# Fitting a nanobody to a DUF6970 domain

The surface covered by the starting nanobody combined a hydrophobic patch, rich in phenylalanine, with a scattering of charged and polar side chains. It belonged to a DUF6970 domain-containing protein from Bacteroidota. Every structure and every effect on binding described here was computed, not measured.

Target sequence: MKYILLMSAGLMIFAACNKSGKITGGSACIKGKVTDFRSGTEICSSGATVKQYTFQSQNVYVFDQGTCGADFARPVLHENCDTLGFLGGIAGNGAINGQHFYDNATYVSTIWSN

Starting nanobody: DVQLVESGGGLVNPGGSLRLSCAASGRFFEWKTVGWFRQAPGKEREFVVAIDPDGRTQDAVSLEGRFTISRDNAKNTVYLQINSLRPEDTAVYYCASSGIASRKLVPDPDSYAYWGQGTLVTVSS

A model of the two together, with the target as the first chain:
């Protein structure tokens, strides 16, 4: 009796692509925040971003940990690293500093993504 | 990547007050929702109160507003003020925090990623 060992190659190559793209913008303190953020264990393995906008005539940065969990909030930081507020979450908040963010912000760039 | 340490528990007389502290270490504490839970002997962990990054709060209705949460992001600390203490408030009190960023103010303990070891509050009779 010859037993044929079917090695089921259930090697799903998990593209654990923590391909940390380069950080391509932001002040020195924003780059520091992005470095800390991308090293965090709670961000999604893909689809996390930091996006720069112009909002109320200032550079602001939206930190998005991705869609692998429910009810994530997206902190919005000023260029000086002050937290201006949070987008999303259970309430679906869309306002920062008294104005609806996406209606009044202009996308500039994605300064980091994974 | 957050450690939580509760303090301020102890023995107190009925009608007394205590302030518990939850000191956090690690990054992004100011982006997190923090909650207080308690567990009396032989009972399940019970929601007490939570605070989000914007300072909004939600408490358990059954506690009749006797429990007040506050936060100091400069010190990475959350406080629980407990007033008009009753013998049934005797429990181990835990603080817990969300993952990186959350405004979720729900009583579900499964919504909290990090937990402290707890501090005992005993209300004498």
């Amino acid at each position: 009796m010859k037993y044929i060992l079917l090695m089921s190659a259930g090697l799903m190559i998990f593209a654990a692509c923590n391909k940390s793209g380069k950080i391509t913008g932001g002040s020195a303190c924003i780059k520091g925040k992005v470095t800390d953020f991308r090293s965090g264990t709670e961000i999604c393995s893909s689809g996390a971003t930091v996006k720069q906008y112009t909002f109320q005539s200032q550079n602001v940065y939206v930190f998005d940990q991705g869609t692998c969990g429910a009810d994530f909030a997206r902190p919005v930081l000023h260029e000086n690293c002050d937290t201006l507020g949070f987008l999303g979450g259970i309430a679906g908040n869309g306002a920062i500093n008294g104005q609806h963010f996406y209606d009044n912000a202009t996308y500039v760039s994605t300064i980091w993504s994974n | 990547d957050v450690q939580l340490v509760e303090s301020g528990g102890g023995l107190v007389n009925p009608g007394g007050s205590l302030r518990l502290s939850c000191a956090a270490s690690g990054r992004f504490f100011e982006w997190k929702t923090v909650g207080w839970f308690r567990q009396a002997p032989g009972k399940e962990r019970e929601f007490v109160v939570a605070i989000d990054p914007d300072g909004r709060t939600q408490d358990a209705v059954s506690l009749e507003g006797r429990f007040t949460i506050s936060r100091d992001n400069a010190k990475n600390t959350v406080y629980l003020q407990i007033n008009s203490l009753r013998p049934e408030d005797t429990a181990v009190y835990y603080c817990a925090s969300s993952g990186i960023a959350s405004r979720k103010l729900v009583p579900d303990p499964d919504s909290y990623a990090y937990w402290g070891q707890g501090t005992l509050v005993t209300v004498s009779s």

Residues are numbered sequentially along each chain, without an antibody numbering scheme, and all mutations were made in the binder.

At the start, Trp31 in the binder's first antigen-binding loop, CDR1, lay against target Phe37, Phe63, Pro75, Leu77 and Phe86. Nearby, binder Arg27 formed a salt bridge with target Asp36. Pro53 in CDR2 rested on target Phe86, while CDR3 reached across target Glu42, Gln65, Asp71, Ala73 and Ile90.

## Round 1

With tryptophan in place of Gly99 in CDR3, predicted binding was essentially unchanged. Glycine had only grazed target Glu42, whereas the indole ring packed against target Phe37, Glu42, Gln65 and Phe72.

The binder shifted, bringing its Asp52 onto target Ile90 and its Pro53 onto target Ala73. However, Trp31 left target Phe37, Ile100 left target Glu42, and Ala101 lost a backbone hydrogen bond to target Ala73. Gains and losses apparently cancelled, and the starting design was retained.

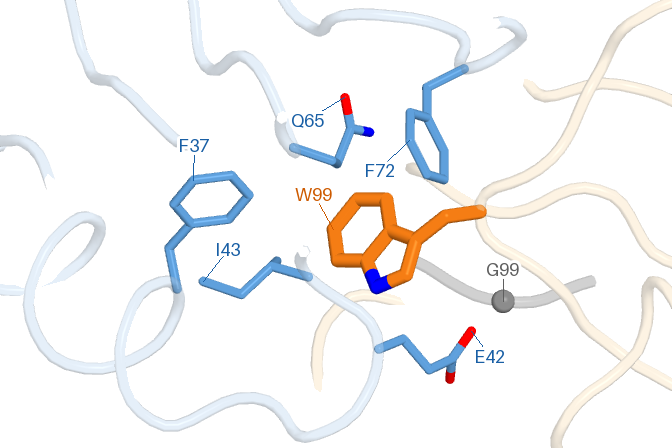
Tryptophan in place of Gly99 near target Phe37, Glu42, Gln65 and Phe72, with the old side chain gray, the new one orange and target residues blue. Only one of the repeated predictions is pictured each time, with dashes for its possible hydrogen bonds; the text goes by what most predictions agree on, which may be fewer bonds.

## Round 2

Tyrosine in place of both Phe28 and Arg103 came out far behind in the prediction. Phe28 in CDR1 had packed against target Asp36 and Phe37, and Arg103 in CDR3 against target Phe86. The variant could not be placed reliably, so neither the added hydroxyl at 28 nor the lost charge at 103 could be singled out.

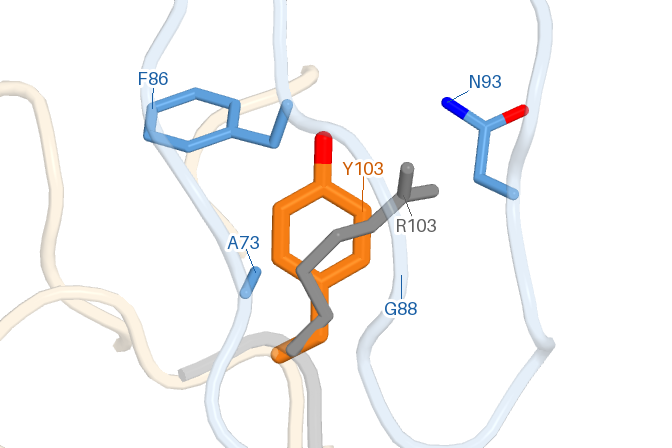
Tyrosine in place of Arg103, with target Ala73, Phe86, Gly88 and Asn93.

## Round 3

Histidine in place of Ala101, together with tryptophan in place of Arg103, was predicted to destabilize the complex severely. Ala101 had sat against target Ala73 and Pro75, its backbone hydrogen-bonded to target Gln65 and Ala73. Such a close approach probably left little room for a ring, although no dependable model emerged to separate this from the effect of replacing Arg103.

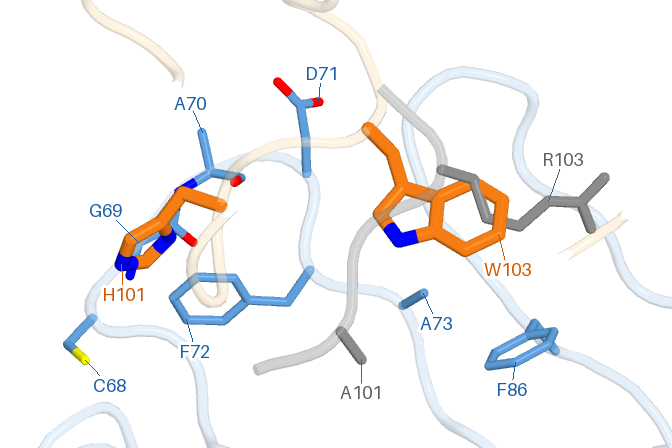
Histidine in place of Ala101 and tryptophan in place of Arg103, overlaid on the earlier pose near target Asp71, Phe72, Ala73 and Phe86.

## Round 4

For serine in place of both Gly99 and Ala101, the predicted effect was negative. Each mutation added a hydroxyl, one near target Glu42 and the other where alanine had met target Ala73 and Pro75. Burying a hydroxyl without a partner is costly, but the binding arrangement was too uncertain to confirm that explanation.

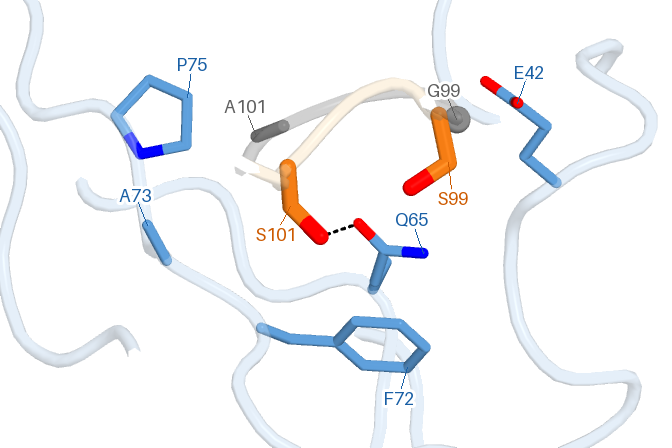
Serine in place of Gly99 and Ala101, with target Glu42, Gln65, Phe72, Ala73 and Pro75.

## Round 5

Valine in place of Phe28 and aspartate in place of Ser102 reduced predicted binding. Valine offered less surface than the ring that had met target Asp36 and Phe37. Aspartate put negative charge where CDR3 had brushed target Asp71. Lost packing and repulsion were both plausible, but the model gave no trustworthy placement.

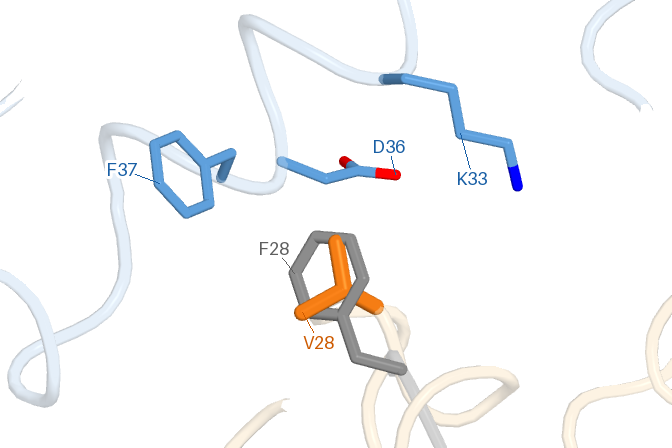
Valine in place of Phe28, with target Lys33, Asp36 and Phe37.

## Round 6

Asparagine in place of Gly99 was expected to give a weaker binder. Glycine had made little contact, and the variant's position on the target was unresolved. Together with the serine and tryptophan variants, this suggested that a side chain here carried a cost that only extensive packing repaid.

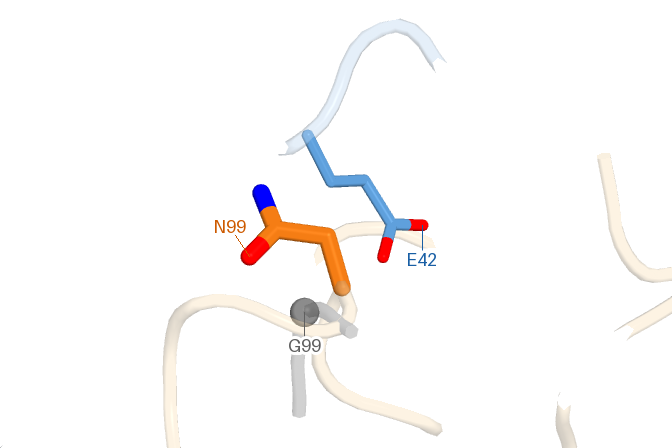
Asparagine in place of Gly99, beside target Glu42.

## Round 7

Tyrosine in place of Asp54, combined with valine in place of Ala101, fell behind in the prediction. Asp54 in CDR2 had scarcely reached target Phe86, while Ala101 had fitted closely against target Ala73 and Pro75. No reliable complex was obtained. Every larger residue tried at 101 had now fared poorly, hinting at a tight space, though each had come with another mutation. The starting nanobody remained the best design so far.

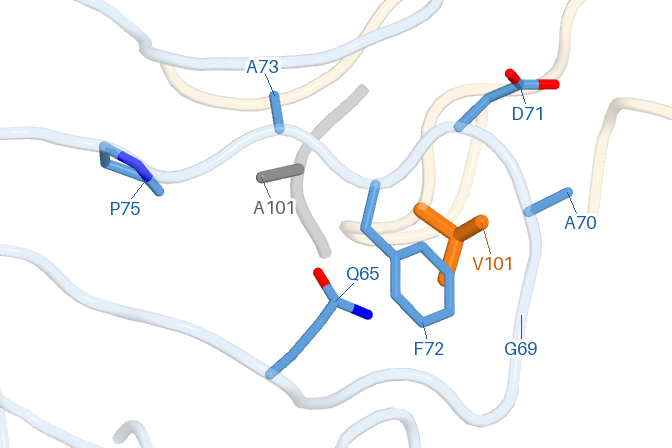
Valine in place of Ala101, overlaid on the earlier pose near target Gln65, Phe72, Ala73 and Pro75.

## Round 8

Asparagine in place of Asp54, with tryptophan in place of Gly99, came out far ahead in the prediction. Trp99 again packed against target Phe37, Glu42, Gln65 and Phe72. The binder shifted, gaining contacts from Asp52 to target Ile90 and from Pro53 to target Ala73, while Trp31 and Ile100 gave up some of theirs.

Asn54 now packed on target Phe86 and hydrogen-bonded to the backbone of target Gly88. Its neutral amide can donate a hydrogen bond, which a charged aspartate cannot, and is easier to bury beside a ring. Since Trp99 alone had changed little, Asn54 made the difference on that background, although it was never tried alone. Both mutations were carried forward.

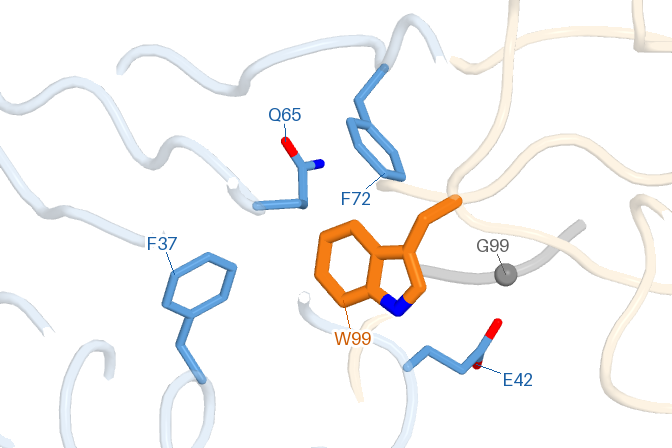
Tryptophan in place of Gly99, among target Phe37, Glu42, Gln65 and Phe72.

## Round 9

Predicted binding dropped sharply with leucine in place of Arg103 and arginine in place of Tyr114, both in CDR3. Leu103 packed on target Ile90, which arginine had only skimmed. Arg114 preserved tyrosine's contacts with target Thr41 and Glu42 and added a salt bridge to the latter. Binder Ala101 lost its packing on target Ala73, but the contacts hardly explained so large a decline. The pair was discarded.

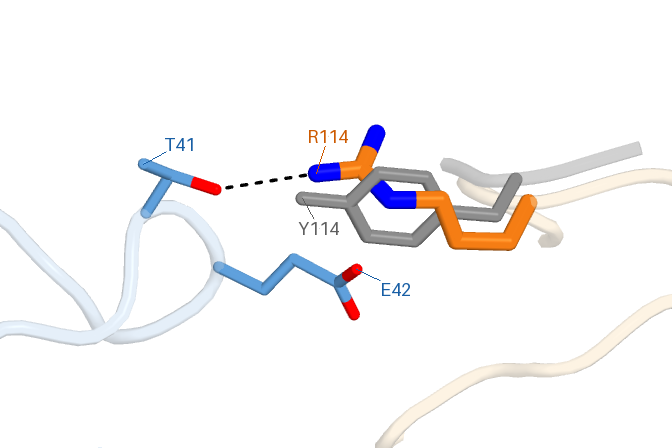
Arginine in place of Tyr114, with target Thr41 and Glu42.

## Round 10

Phenylalanine in place of Lys32 in CDR1 and histidine in place of Ala113 in CDR3 had a negative predicted effect. The lysine's salt bridge to target Glu42 disappeared, while His113 packed against that glutamate as alanine had. Binder Trp31 regained target Phe37, but Arg27 lost its hydrogen bond to target Ser39. The cause could not be assigned to either mutation, and neither was kept.

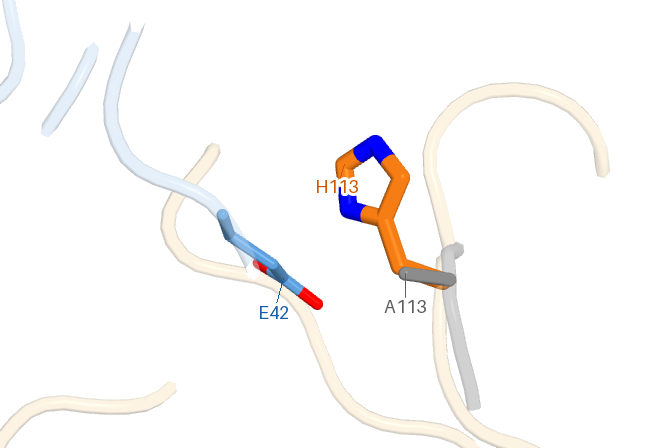
Histidine in place of Ala113, beside target Glu42.

## Round 11

Lysine in place of Arg27, together with serine in place of Asp110, was predicted to stabilize the complex. Lysine preserved the packing and salt bridge with target Asp36 but gave up hydrogen bonds to that residue's backbone and to target Ser39. Position 110 in CDR3 made no lasting target contact before or after. The contacts therefore did not explain the gain, though removing negative charge might have suited this acidic site. The variant became the best design so far.

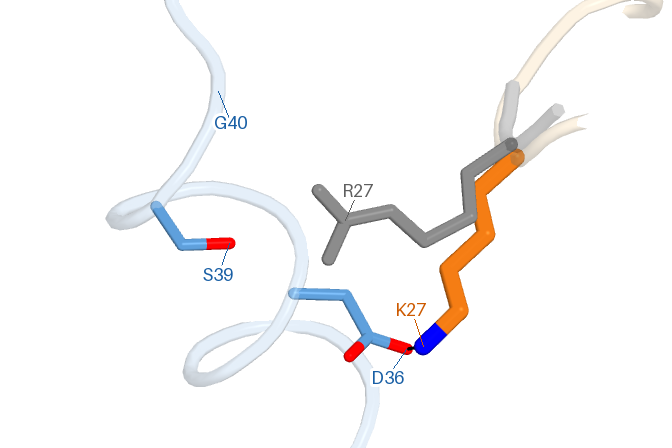
Lysine in place of Arg27, with target Asp36, Ser39 and Gly40.

## Round 12

Arginine in place of Lys27 and threonine in place of Arg103 gave what was expected to be a weaker binder. Arg27 recovered the hydrogen bond to target Ser39, and Thr103, like arginine, lay at the fringe of target Ile90. Either the reversal at 27 or the loss of a long, charged side chain at 103 could have been responsible. Lys27 and Arg103 stayed.

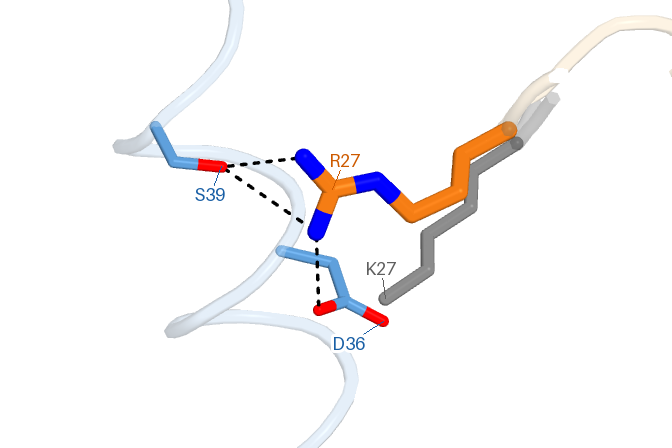
Arginine in place of Lys27, with target Asp36 and Ser39.

## Round 13

With glutamate in place of Pro53 and leucine in place of Asn54, predicted binding was greatly reduced. Both new CDR2 residues still met target Phe86, but Glu53 lacked proline's contact with target Ala73, and leucine could not reproduce asparagine's hydrogen bonds to the backbone of target Phe86 and Gly88.

Binder Asp52 also lost its hold on target Ile90, and Ala101 its backbone bond to target Asp71. New CDR3 contacts with target Glu42, Ala70 and Phe72 apparently could not compensate, and the pair was dropped.

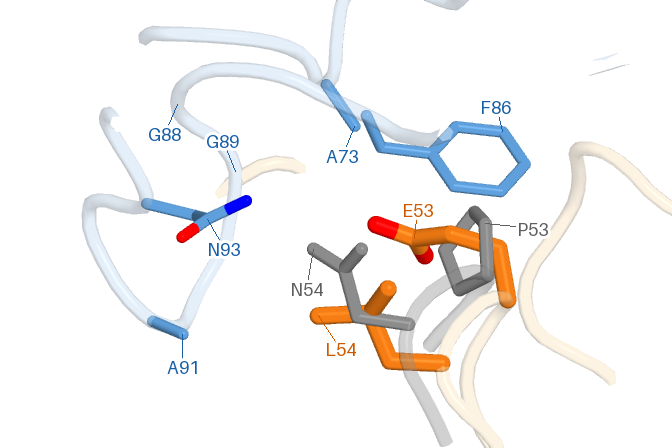
Glutamate in place of Pro53 and leucine in place of Asn54, near target Ala73, Phe86 and Gly88.

## Round 14

Tryptophan in place of Asp52 had a strongly negative predicted effect. The ring still packed on target Ile90, but aspartate's hydrogen bond to that residue's backbone was gone. Binder Pro53 also lost target Ala73, and Asn54 lost target Phe86. This single mutation suggested that a small hydrogen-bonding residue helped seat the whole of CDR2, so Asp52 was retained.

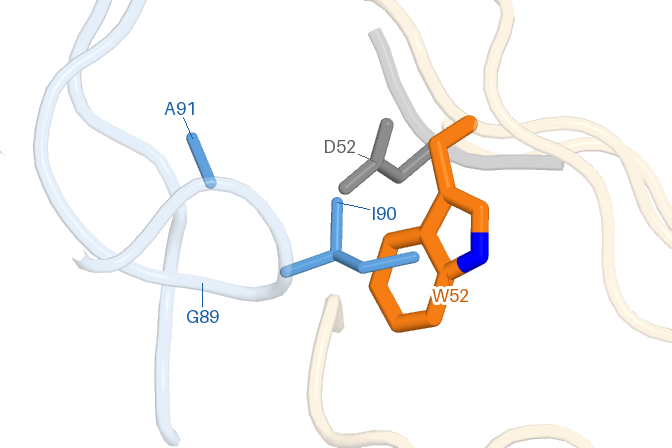
Tryptophan in place of Asp52, with target Gly89, Ile90 and Ala91.

## Round 15

Histidine in place of Gln58 left predicted binding about the same. The ring packed against target Ile90, which glutamine had only brushed. Extra contact at this edge of CDR2 seemed to be worth little, and the mutation was not adopted.

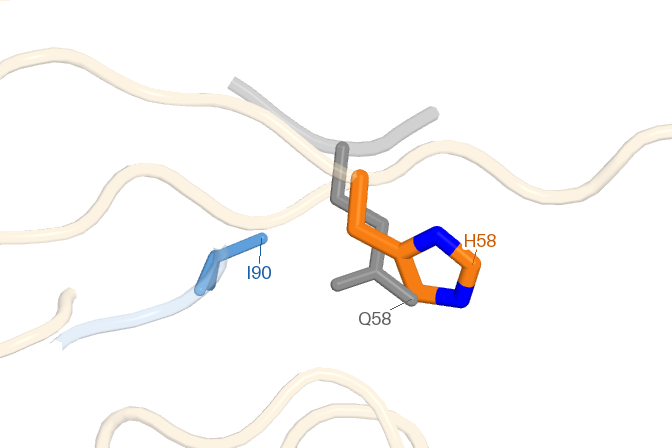
Histidine in place of Gln58, beside target Ile90.

## Round 16

Glycine in place of Ser98 and methionine in place of Ser102 were predicted to destabilize the complex markedly. Position 98 remained in marginal contact with target Glu42, while position 102 exchanged packing on target Asp71 for target Ala70. Binder Trp99 gained a hydrogen bond to target Glu42, and Ala101 met target Phe72. These contacts did not account for the decline, though glycine might have loosened CDR3. Both serines were kept.

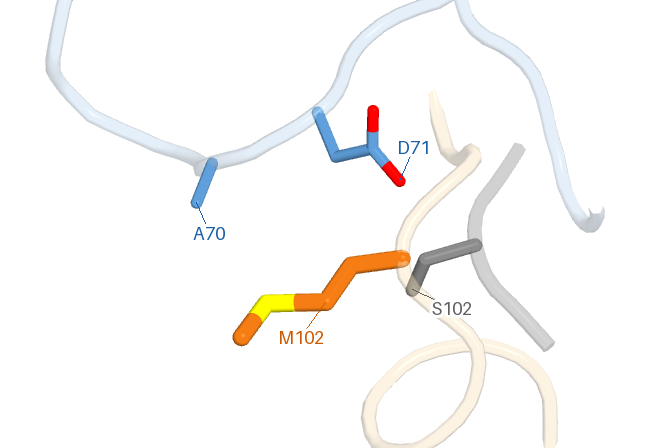
Methionine in place of Ser102, with target Ala70 and Asp71.

## Round 17

Lysine in place of Arg103 made no appreciable difference to predicted binding. Both residues lay just within reach of target Ile90. Uncharged replacements had all appeared in poorer double mutants, so the result was consistent with a preference for positive charge here, without proving it. Arginine remained.

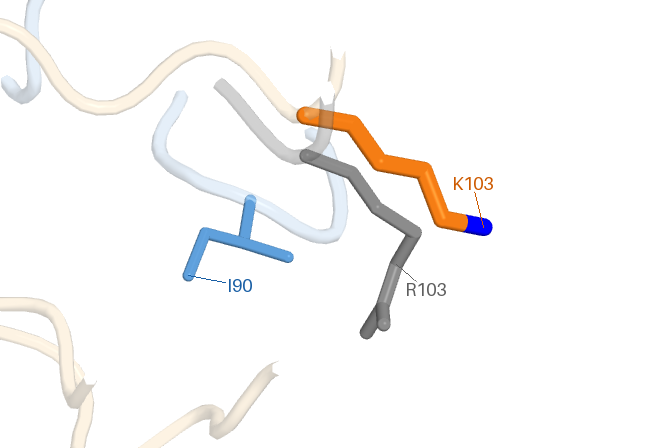
Lysine in place of Arg103, beside target Ile90.

## Round 18

Isoleucine in place of both Glu30 and Asn54 finished far behind in the prediction. Glu30 in CDR1 had made only slight contact with target Phe86, but Asn54 had hydrogen-bonded to the backbone of target Phe86 and Gly88. Like leucine, isoleucine had no side-chain group for those bonds. That was a likely contributor, although the second mutation and the lack of a credible pose left the cause open. Neither was carried forward.

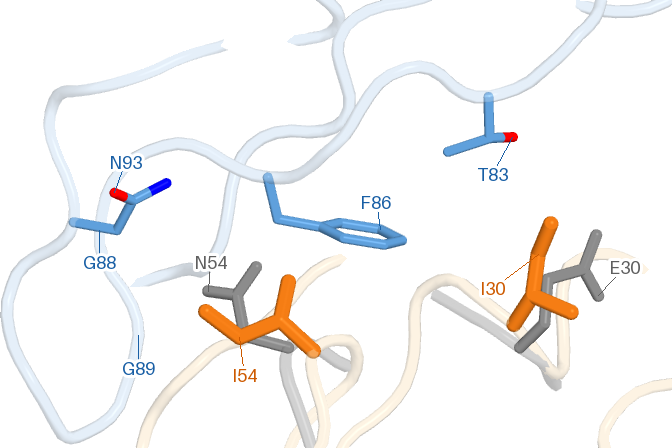
Isoleucine in place of Glu30 and Asn54, overlaid on the earlier pose near target Thr83, Phe86 and Gly88.

## Round 19

Methionine in place of Lys32 improved predicted binding. The salt bridge to target Glu42 was lost, and methionine hardly touched that residue. Elsewhere, the binder's framework residue Asp1 packed on target Gly40 and hydrogen-bonded to the backbone of target Thr41. Binder Glu30 gained a hydrogen bond to target Thr83, while Tyr114 lost its packing on target Glu42.

The benefit may have come from this readjustment, or from no longer having to strip water from a charged lysine. The mutation was kept, and it suggested that losing the salt bridge was not enough to explain round 10.

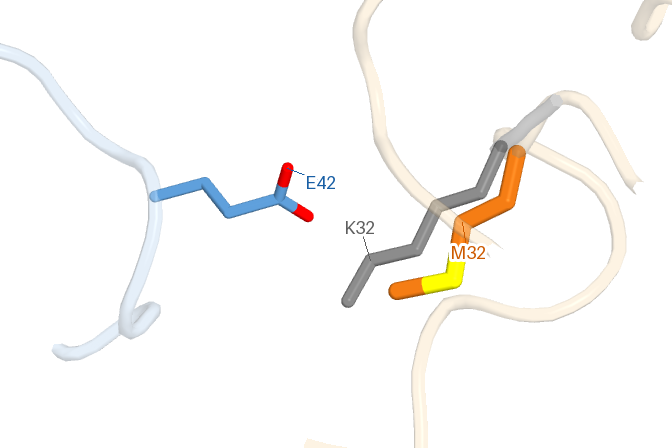
Methionine in place of Lys32, beside target Glu42.

## What the predictions favored

The best design overall carried Lys27, Met32, Asn54, Trp99 and Ser110. It came out far ahead of the starting nanobody in the prediction, with a confidently modelled interface.

Final nanobody: DVQLVESGGGLVNPGGSLRLSCAASGKFFEWMTVGWFRQAPGKEREFVVAIDPNGRTQDAVSLEGRFTISRDNAKNTVYLQINSLRPEDTAVYYCASSWIASRKLVPDPSSYAYWGQGTLVTVSS

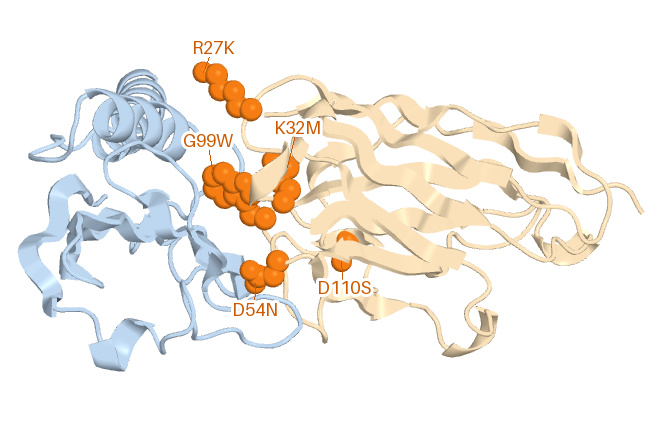
The final complex, with the target pale blue, the binder pale orange and side chains that differ from the start shown as orange spheres.

The predictions favored large aromatic residues over the target's hydrophobic patch. Binder Trp31 covered target Phe37, Phe63, Pro75, Leu77 and Phe86, flanked by Phe28. Binder Trp99 reached target Phe37, Glu42, Ile43, Gln65 and Phe72, but brought a gain only in company with Asn54. Beside target Asp36, a positive residue at binder position 27 maintained a salt bridge.

Along the target stretch from Phe86 to Ile90, the models preferred compact residues able to hydrogen-bond to backbone: binder Asp52 and Asn54, with Pro53 packing between them. Near target Asp71 and Ala73, they favored small Ala101 and Ser102, with arginine or lysine at 103, though the evidence against alternatives came from paired mutations.

The choices to avoid, by these predictions, were a bulky ring at 52, a small polar residue at 99 and probably hydrophobic replacements at 54 or larger ones at 101. A salt bridge to target Glu42 was not worth pursuing for its own sake, since the design that added one at 114 fell behind, while methionine at 32 came out ahead without one.